# Fitting a helical minibinder to an Emticicia response regulator

The chemical problem at this site is that oily and charged groups sit side by side. Aromatic and aliphatic side chains share the surface with aspartates, glutamates and asparagines, all of which are comfortable in water. A binder has to cover the nonpolar parts while compensating any polar group it takes out of solvent.

The target is a response regulator from Emticicia, possibly just one domain of it: MHVSLNVVLAEDDKDYQDIFNNALEEVNIPTTLTVVSDGYELMKTLRSPNAPNYNIVILDINMPKKNGIECLKEIRKDQALSSTFSVILTSSQDPLIKESAYQAGANLFLTKPINFNEYVETIRTILTSDWRMNLPIFF

The starting design is a 69-residue minibinder with two helices: SREEDEALLEILSILIGEVYPRRGRRLRRKIAAGTATPEDRATLAADRERLLAAMRMYKEVARRMRRRQ

Predicted starting complex, target first:
């Protein structure tokens, strides 16, 4: 049983950073959240010598400097990070973007719900997916 | 009542999830592009305060509903 999940959110919009954090509080699963505001900062954070083993990386696509799909490709090419559970959480409903995300190696592609109750449940789904993948009996 | 609290959570959910952040996203893009007016910046600041207030209210109502169960 895990005490706390290590989650990094890559999101440049301050409102959505706050919405995510408040949704985490409502989900009430023990989580240590790291927030980064662009793809370059994300990759620096993930590659830091002091980085914990992050259970989940959550990426918006539209970020400055390096977008979420570019970050995902780098994650999958990096030997130390390549198996990290990676979720695209974005406002886009474009099926071509969804296909590109999965081809880049996304574990999940989710559209940000317009209803905060649904947003809370989306976050719960993300967190419980990683929980099951990290238990010894699921490898 | 529970019905009233459920309705309030639904209303707050739309405000938090769509109403305030949709305009905020558009206005921040204008700022990044250098096309934002002072009026755009004032609207963004006001909408951000409304979003934060809506989330505080959501938390209050959700806690109240949990205590009833």
């Amino acid at each position: 049983m895990h005490v706390s999940l290590n989650v990094v959110l890559a999101e440049d919009d301050k409102d959505y950073q706050d919405i995510f954090n408040n949704a985490l509080e409502e989900v009430n699963i023990p989580t240590t959240l790291t927030v980064v505001s662009d793809g370059y900062e994300l990759m620096k954070t993930l590659r830091s010598p002091n980085a914990p083993n992050y259970n989940i990386v959550i990426l918006d696509i539209n970020m400055p400097k390096k977008n979420g799909i570019e970050c995902l490709k780098e994650i999958r090419k990096d030997q130390a990070l390549s198996s990290t559970f990676s979720v695209i959480l974005t406002s886009s409903q474009d099926p071509l973007i969804k296909e590109s995300a999965y081809q880049a190696g996304a574990n999940l592609f989710l559209t940000k719900p317009i209803n905060f109750n649904e947003y809370v449940e989306t976050i719960r789904t993300i967190l419980t997916s990683d929980w099951r993948m990290n238990l010894p009996i699921f490898f | 009542s529970r019905e009233e609290d459920e309705a309030l959570l639904e209303i707050l959910s739309i405000l938090i999830g769509e109403v305030y952040p949709r305009r905020g996203r558009r206005l921040r893009r204008k700022i990044a592009a250098g096309t934002a007016t002072p009026e755009d910046r004032a609207t963004l600041a006001a909408d951000r305060e409304r979003l934060l207030a809506a989330m505080r209210m959501y938390k209050e109502v959700a806690r109240r509903m949990r205590r009833r169960q």

All structures and changes in binding here are computed, not measured. A script picks the mutations, and each variant is built on and compared with the incumbent, meaning the best design so far. Mutations always refer to the binder.

## L9N

With L9N installed, the binder is predicted to be far inferior. L9, in helix 1, only grazes target N117, yet the asparagine variant has no reliable docked pose. So light a contact doesn't explain the loss. Leucine favors helices much more than asparagine does, so it may be supporting the binder's own structure.

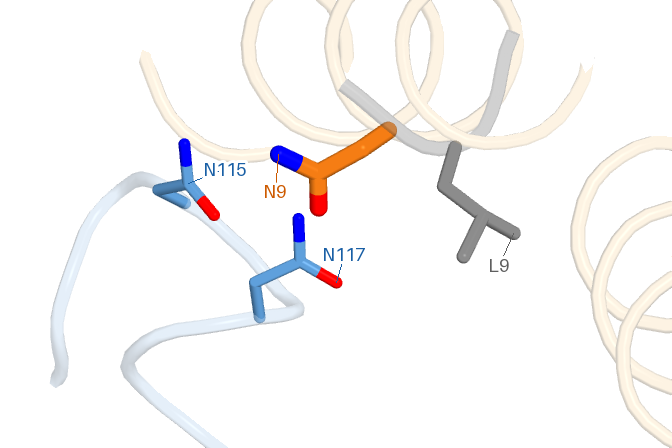
L9N laid onto the earlier design's pose near target N115 and N117, with the old side chain gray, the new one orange and target residues blue. These views use one predicted model apiece and draw its polar contacts as dashes; the description keeps to bonds found in a majority of the models.

## M55H

The M55H variant is a drop, with much weaker predicted binding. M55 reaches from helix 2 to rest against target D18, I19 and N22. With histidine, the complex can't be modelled confidently. A rigid, polar ring is probably a poor substitute for a nonpolar chain in this space.

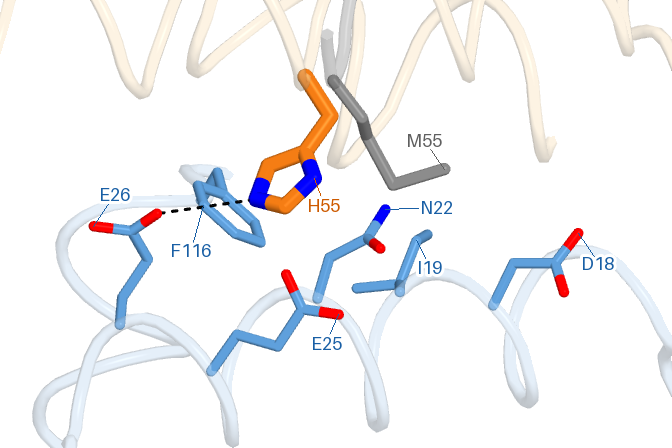
M55H with target D18, I19, N22, E25, E26 and F116.

## L51N

Basically, L51N pushes predicted binding a long way down. L51 sits one turn before M55 and lies against target D15 and I19. Asparagine leaves the docking uncertain, plausibly because it removes hydrophobic cover from I19 and brings an amide that needs hydrogen-bond partners.

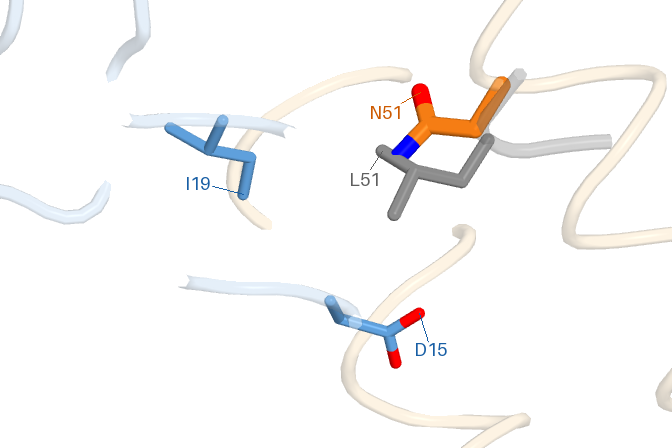
L51N with target D15 and I19.

## R29M

For R29M, the affinity prediction comes back flat, so the starting design stays. R29 in helix 1 forms a salt bridge with target D12, whereas methionine makes no lasting contact. That ion pair appears dispensable, as bridges at the wet rim of an interface often are.

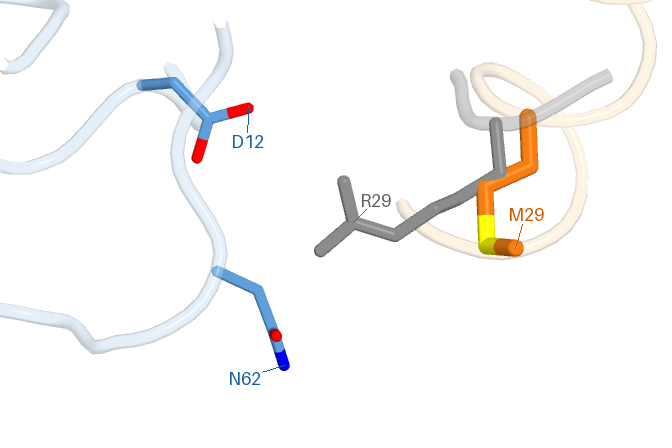
R29M with target D12 and N62.

## M55L

With M55L installed, we get a better predicted binder and a new incumbent. Leucine keeps methionine's contacts with target D18 and N22 but trades I19 for F116. It is nonpolar, helix-friendly and has less flexibility to lose on binding. Taken with M55H, this suggests that the position prefers an aliphatic side chain, ideally one that meets the F116 ring.

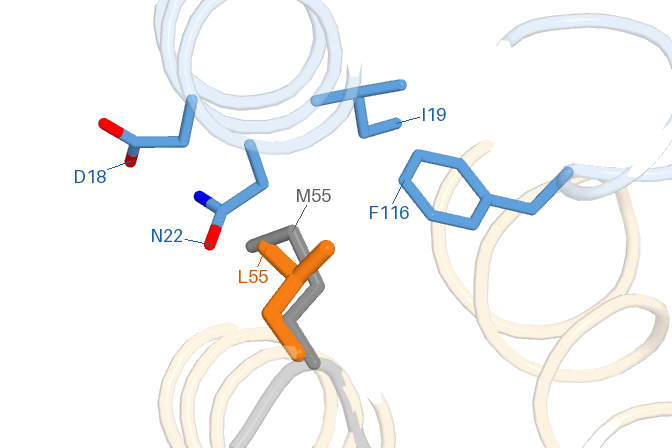
M55L with target D18, I19, N22 and F116.

## L9E

The L9E variant goes in the discard pile, as its predicted binding is far worse. Once more, replacing a leucine that only brushes target N117 leaves no trustworthy pose. Glutamate is a reasonable helix former, so helix propensity alone is unlikely to explain both substitutions. Lost hydrophobicity fits both, although the target contacts don't show why it matters.

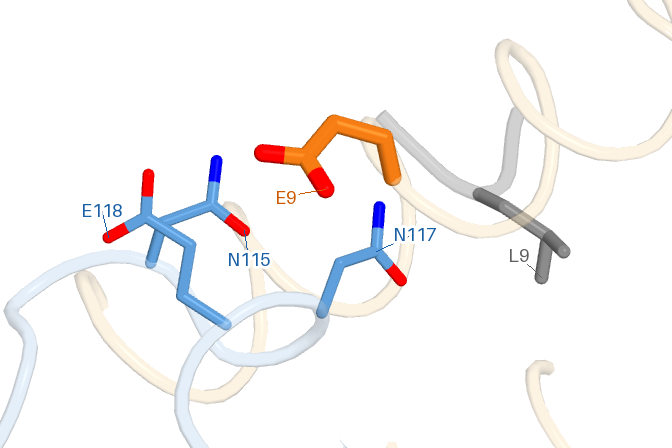
L9E laid onto the earlier design's pose near target N115, N117 and E118.

## G17D

Basically, G17D sends computed binding sharply downward. G17 in helix 1 lies just within reach of target Y16, P113, I114 and F116, and the aspartate variant finds no convincing binding mode. Those neighbors are largely nonpolar, so a carboxylate would probably shed its water without gaining a countercharge.

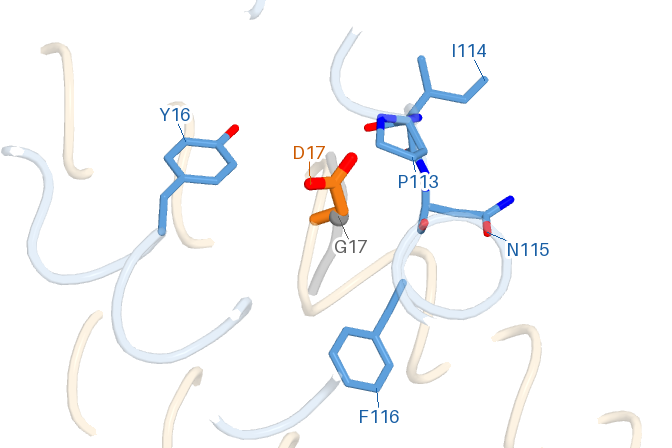
G17D with target Y16, P113, I114, N115 and F116.

## R48Q

The affinity forecast for R48Q is down by a wide margin. R48 in helix 2 bridges to both D15 and D18 on the target and lies against K14, despite their like charges. Glutamine keeps only a glancing contact with D15. The two salt bridges seem to be worth much more than any relief from the nearby lysine. Compare R29M: two arginines can both pair with aspartate and differ greatly in importance.

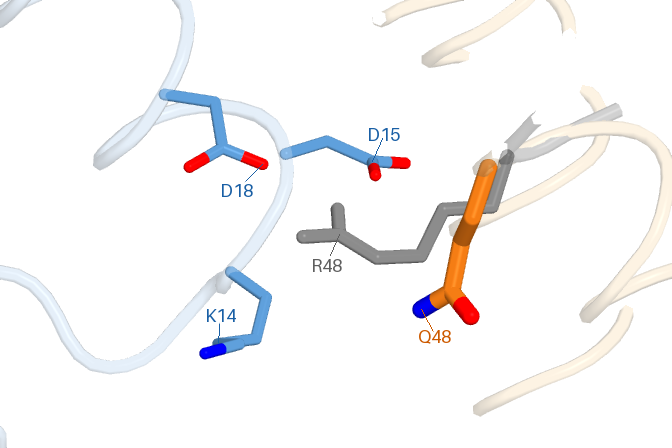
R48Q with target K14, D15 and D18.

## L27R

With L27R installed, the binder is expected to be superior, and it becomes the incumbent, carrying M55L along. Neither leucine nor arginine at this helix 1 position holds a contact with the target, so the interface offers no direct explanation. An effect on the binder's own helix, or longer-range attraction to the acidic target, is possible.

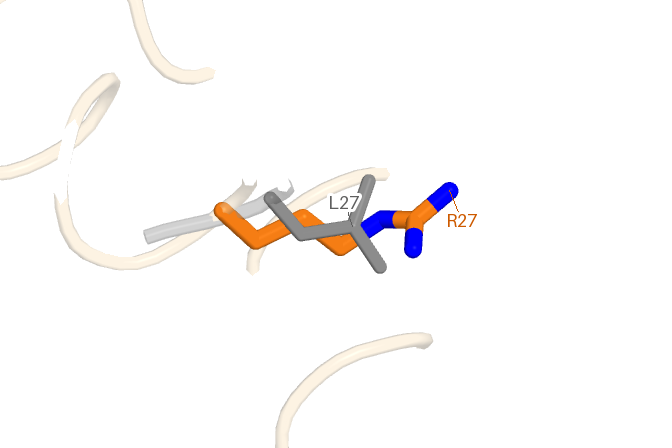
L27R, with no target residue close enough to be drawn.

## Y58D

The Y58D variant is out, with a large predicted loss of binding. Y58 in helix 2 lies against target E26, F116 and N117 and hydrogen-bonds to N117. With aspartate, no dependable pose emerges. The mutation removes the ring and hydroxyl together while putting negative charge near E26, and any of these changes could contribute.

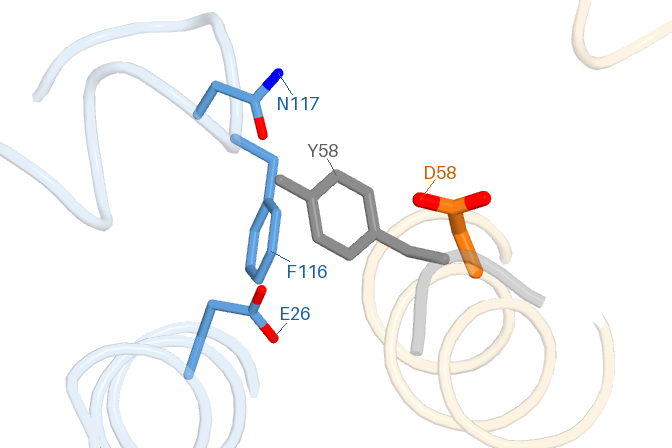
Y58D with target E26, F116 and N117.

## K59M

Basically, K59M drives modelled binding steeply down. K59 in helix 2 forms a salt bridge with target E25. Methionine still reaches E25 and also touches E26, but it cannot pair with either charge, and binder Y58 loses its contact with E26. Since the two side chains are similar in length, the missing positive charge is the likely cause.

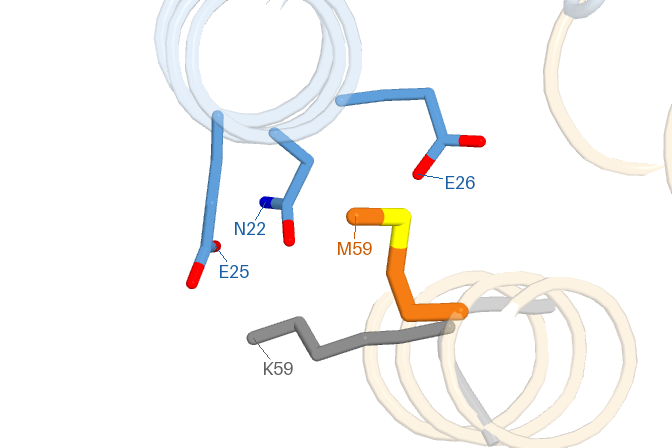
K59M with target N22, E25 and E26.

## R27K

On R27K, the predicted affinity reads lower, so arginine stays. Neither residue has a persistent target contact. Lysine keeps the charge, which means charge alone can't account for the preference at position 27. Something particular to arginine, perhaps the hydrogen bonding of its guanidinium group within the binder, may matter, but the contacts leave this open.

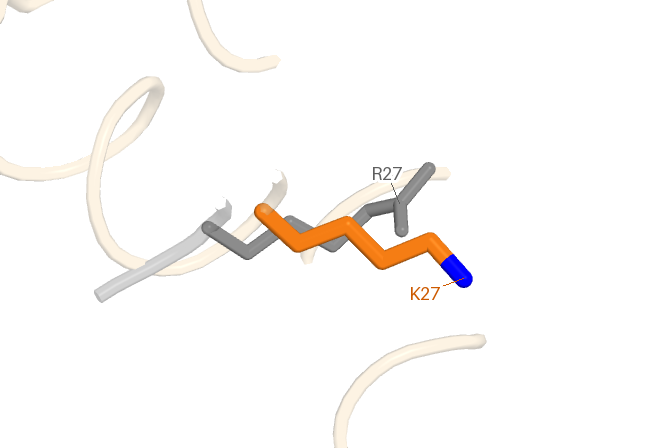
R27K, with no target residue near enough to appear.

## L51Y

With L51Y installed, the binder should be far inferior, going by the prediction. Leucine's fit against target D15 and I19 gives way to a complex that can't be placed with confidence. Tyrosine may simply be too bulky. Since the small, polar asparagine also fares badly, the position appears to need both moderate size and nonpolar character.

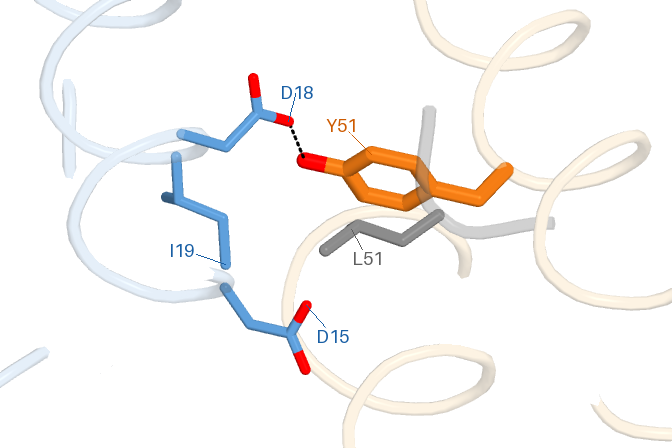
L51Y with target D15, D18 and I19.

## G17F

The G17F variant is a keeper: it is predicted to bind better and joins M55L and L27R in the incumbent. Where glycine only skims the surface, phenylalanine nestles against target Y16, I19, I114, N115, F116 and Y119, and a backbone hydrogen bond to Y16 appears. Read alongside G17D, this suggests an unfilled hydrophobic pocket that accepts a large ring but disfavors a carboxylate.

The surrounding interface adjusts too. Binder P21 gains contact with target D15, binder R28 with target K14, and binder Y58 adds a hydrogen bond to the backbone of target N117. Meanwhile, binder S13 loses its packing against target F116 and its hydrogen bonds to the backbones of F116 and N117. Filling the pocket apparently outweighs those losses.

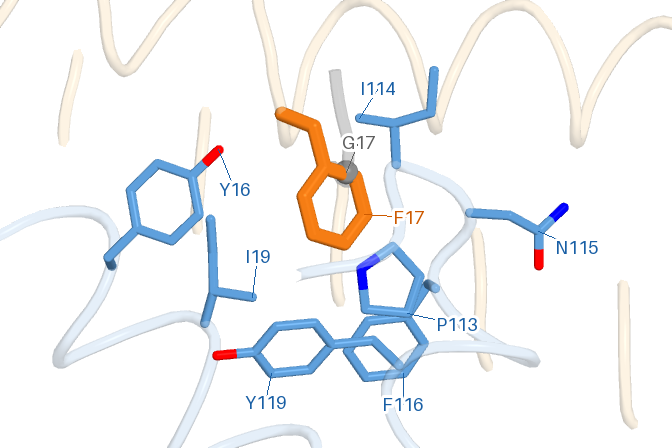
G17F with target Y16, I19, P113, I114, N115, F116 and Y119.

## L9N on the updated incumbent

Basically, L9N moves predicted binding downward here too, though less severely than in the starting design. Leucine's faint contact with target N117 disappears, but this time the complex keeps a pose. The updated binder may tolerate the mutation better, though with three intervening changes, none can take the credit alone.

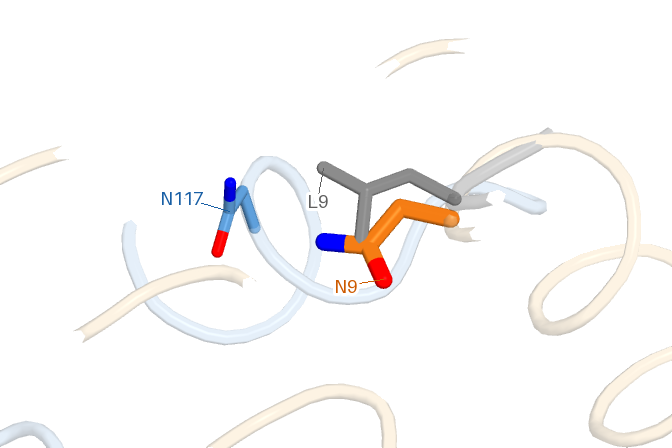
L9N with target N117.

## R68Q

The affinity call for R68Q is essentially unchanged in the model, and the incumbent stands. Position 68 is at the tail of helix 2, where neither arginine nor glutamine engages the target steadily. This particular positive charge seems to add little.

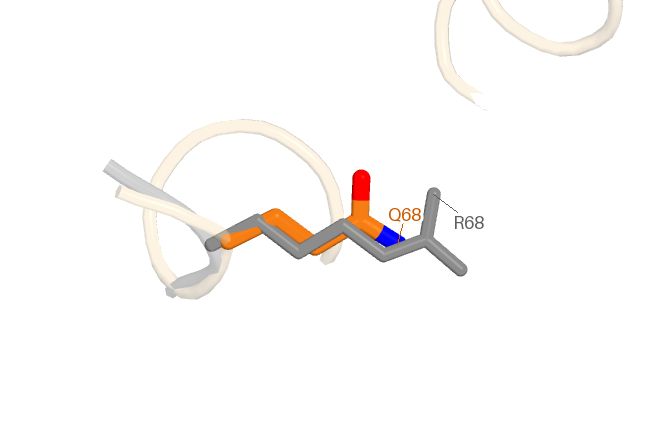
R68Q, with no target residue within drawing range.

## G24R

With G24R installed, the predicted result is an inferior binder, so glycine stays. G24 in helix 1 makes only slight contact with target D15, while arginine lies against it and forms a salt bridge. Elsewhere, however, binder F17 loses its backbone hydrogen bond to target Y16, binder P21 loses contact with Y16, and binder R28 comes off target K14. Binder R48 also ends up near the like charge of K14. The long side chain probably nudges the binder out of position, costing more than the new ion pair provides.

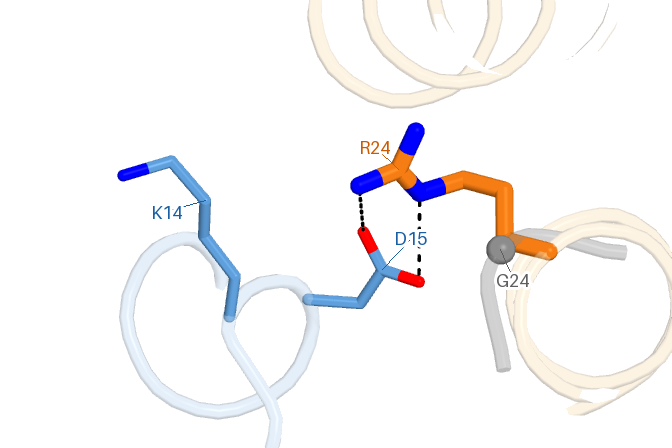
G24R with target K14 and D15.

## What this target wants

The best design overall is G17F+L27R+M55L, which is predicted to bind far better than the start and has a confidently modelled interface.

Its sequence is: SREEDEALLEILSILIFEVYPRRGRRRRRKIAAGTATPEDRATLAADRERLLAALRMYKEVARRMRRRQ

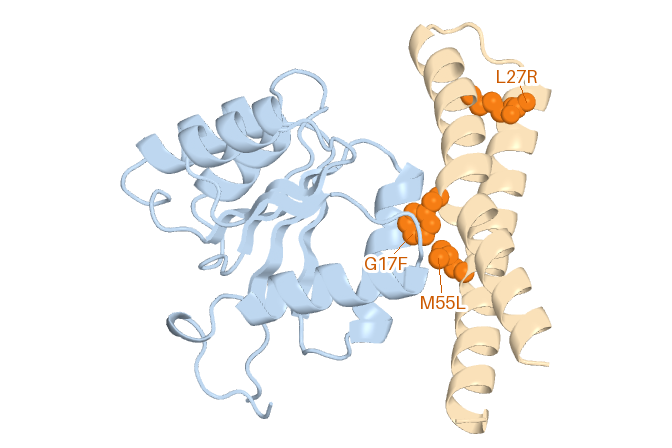
The whole final complex, with the target pale blue, the binder pale orange and the side chains that differ from the start shown as orange spheres.

The predictions favor a hydrophobic center with well-matched shapes. Binder position 17 does best with phenylalanine, in the pocket lined by target Y16, I19, I114, F116 and Y119. Leucine is the preferred residue among those tried at 51 and 55, resting in the final model on target D15 and on N22 and F116, respectively. Binder Y58 contributes a ring against target F116 and hydrogen bonds to N115 and N117.

Around that center, they favor positive charges in specific places: binder R48 facing target D18, and binder K59 facing E25 and E26. The final model also pairs binder R25 with target D13, R28 with D13 and D15, and R63 with E26, though these binder positions are untested. Leucine at 9 and arginine at 27 are favored for reasons the contacts don't reveal, while the charges at 29 and 68 look optional.

The changes to avoid, according to the predictions, are aspartate at 17 or 58, polar replacements at 9, 51 or 55, a bulky ring at 51, and loss of charge at 48 or 59. They also favor glycine over arginine at 24, where an extra salt bridge comes at the expense of the surrounding fit.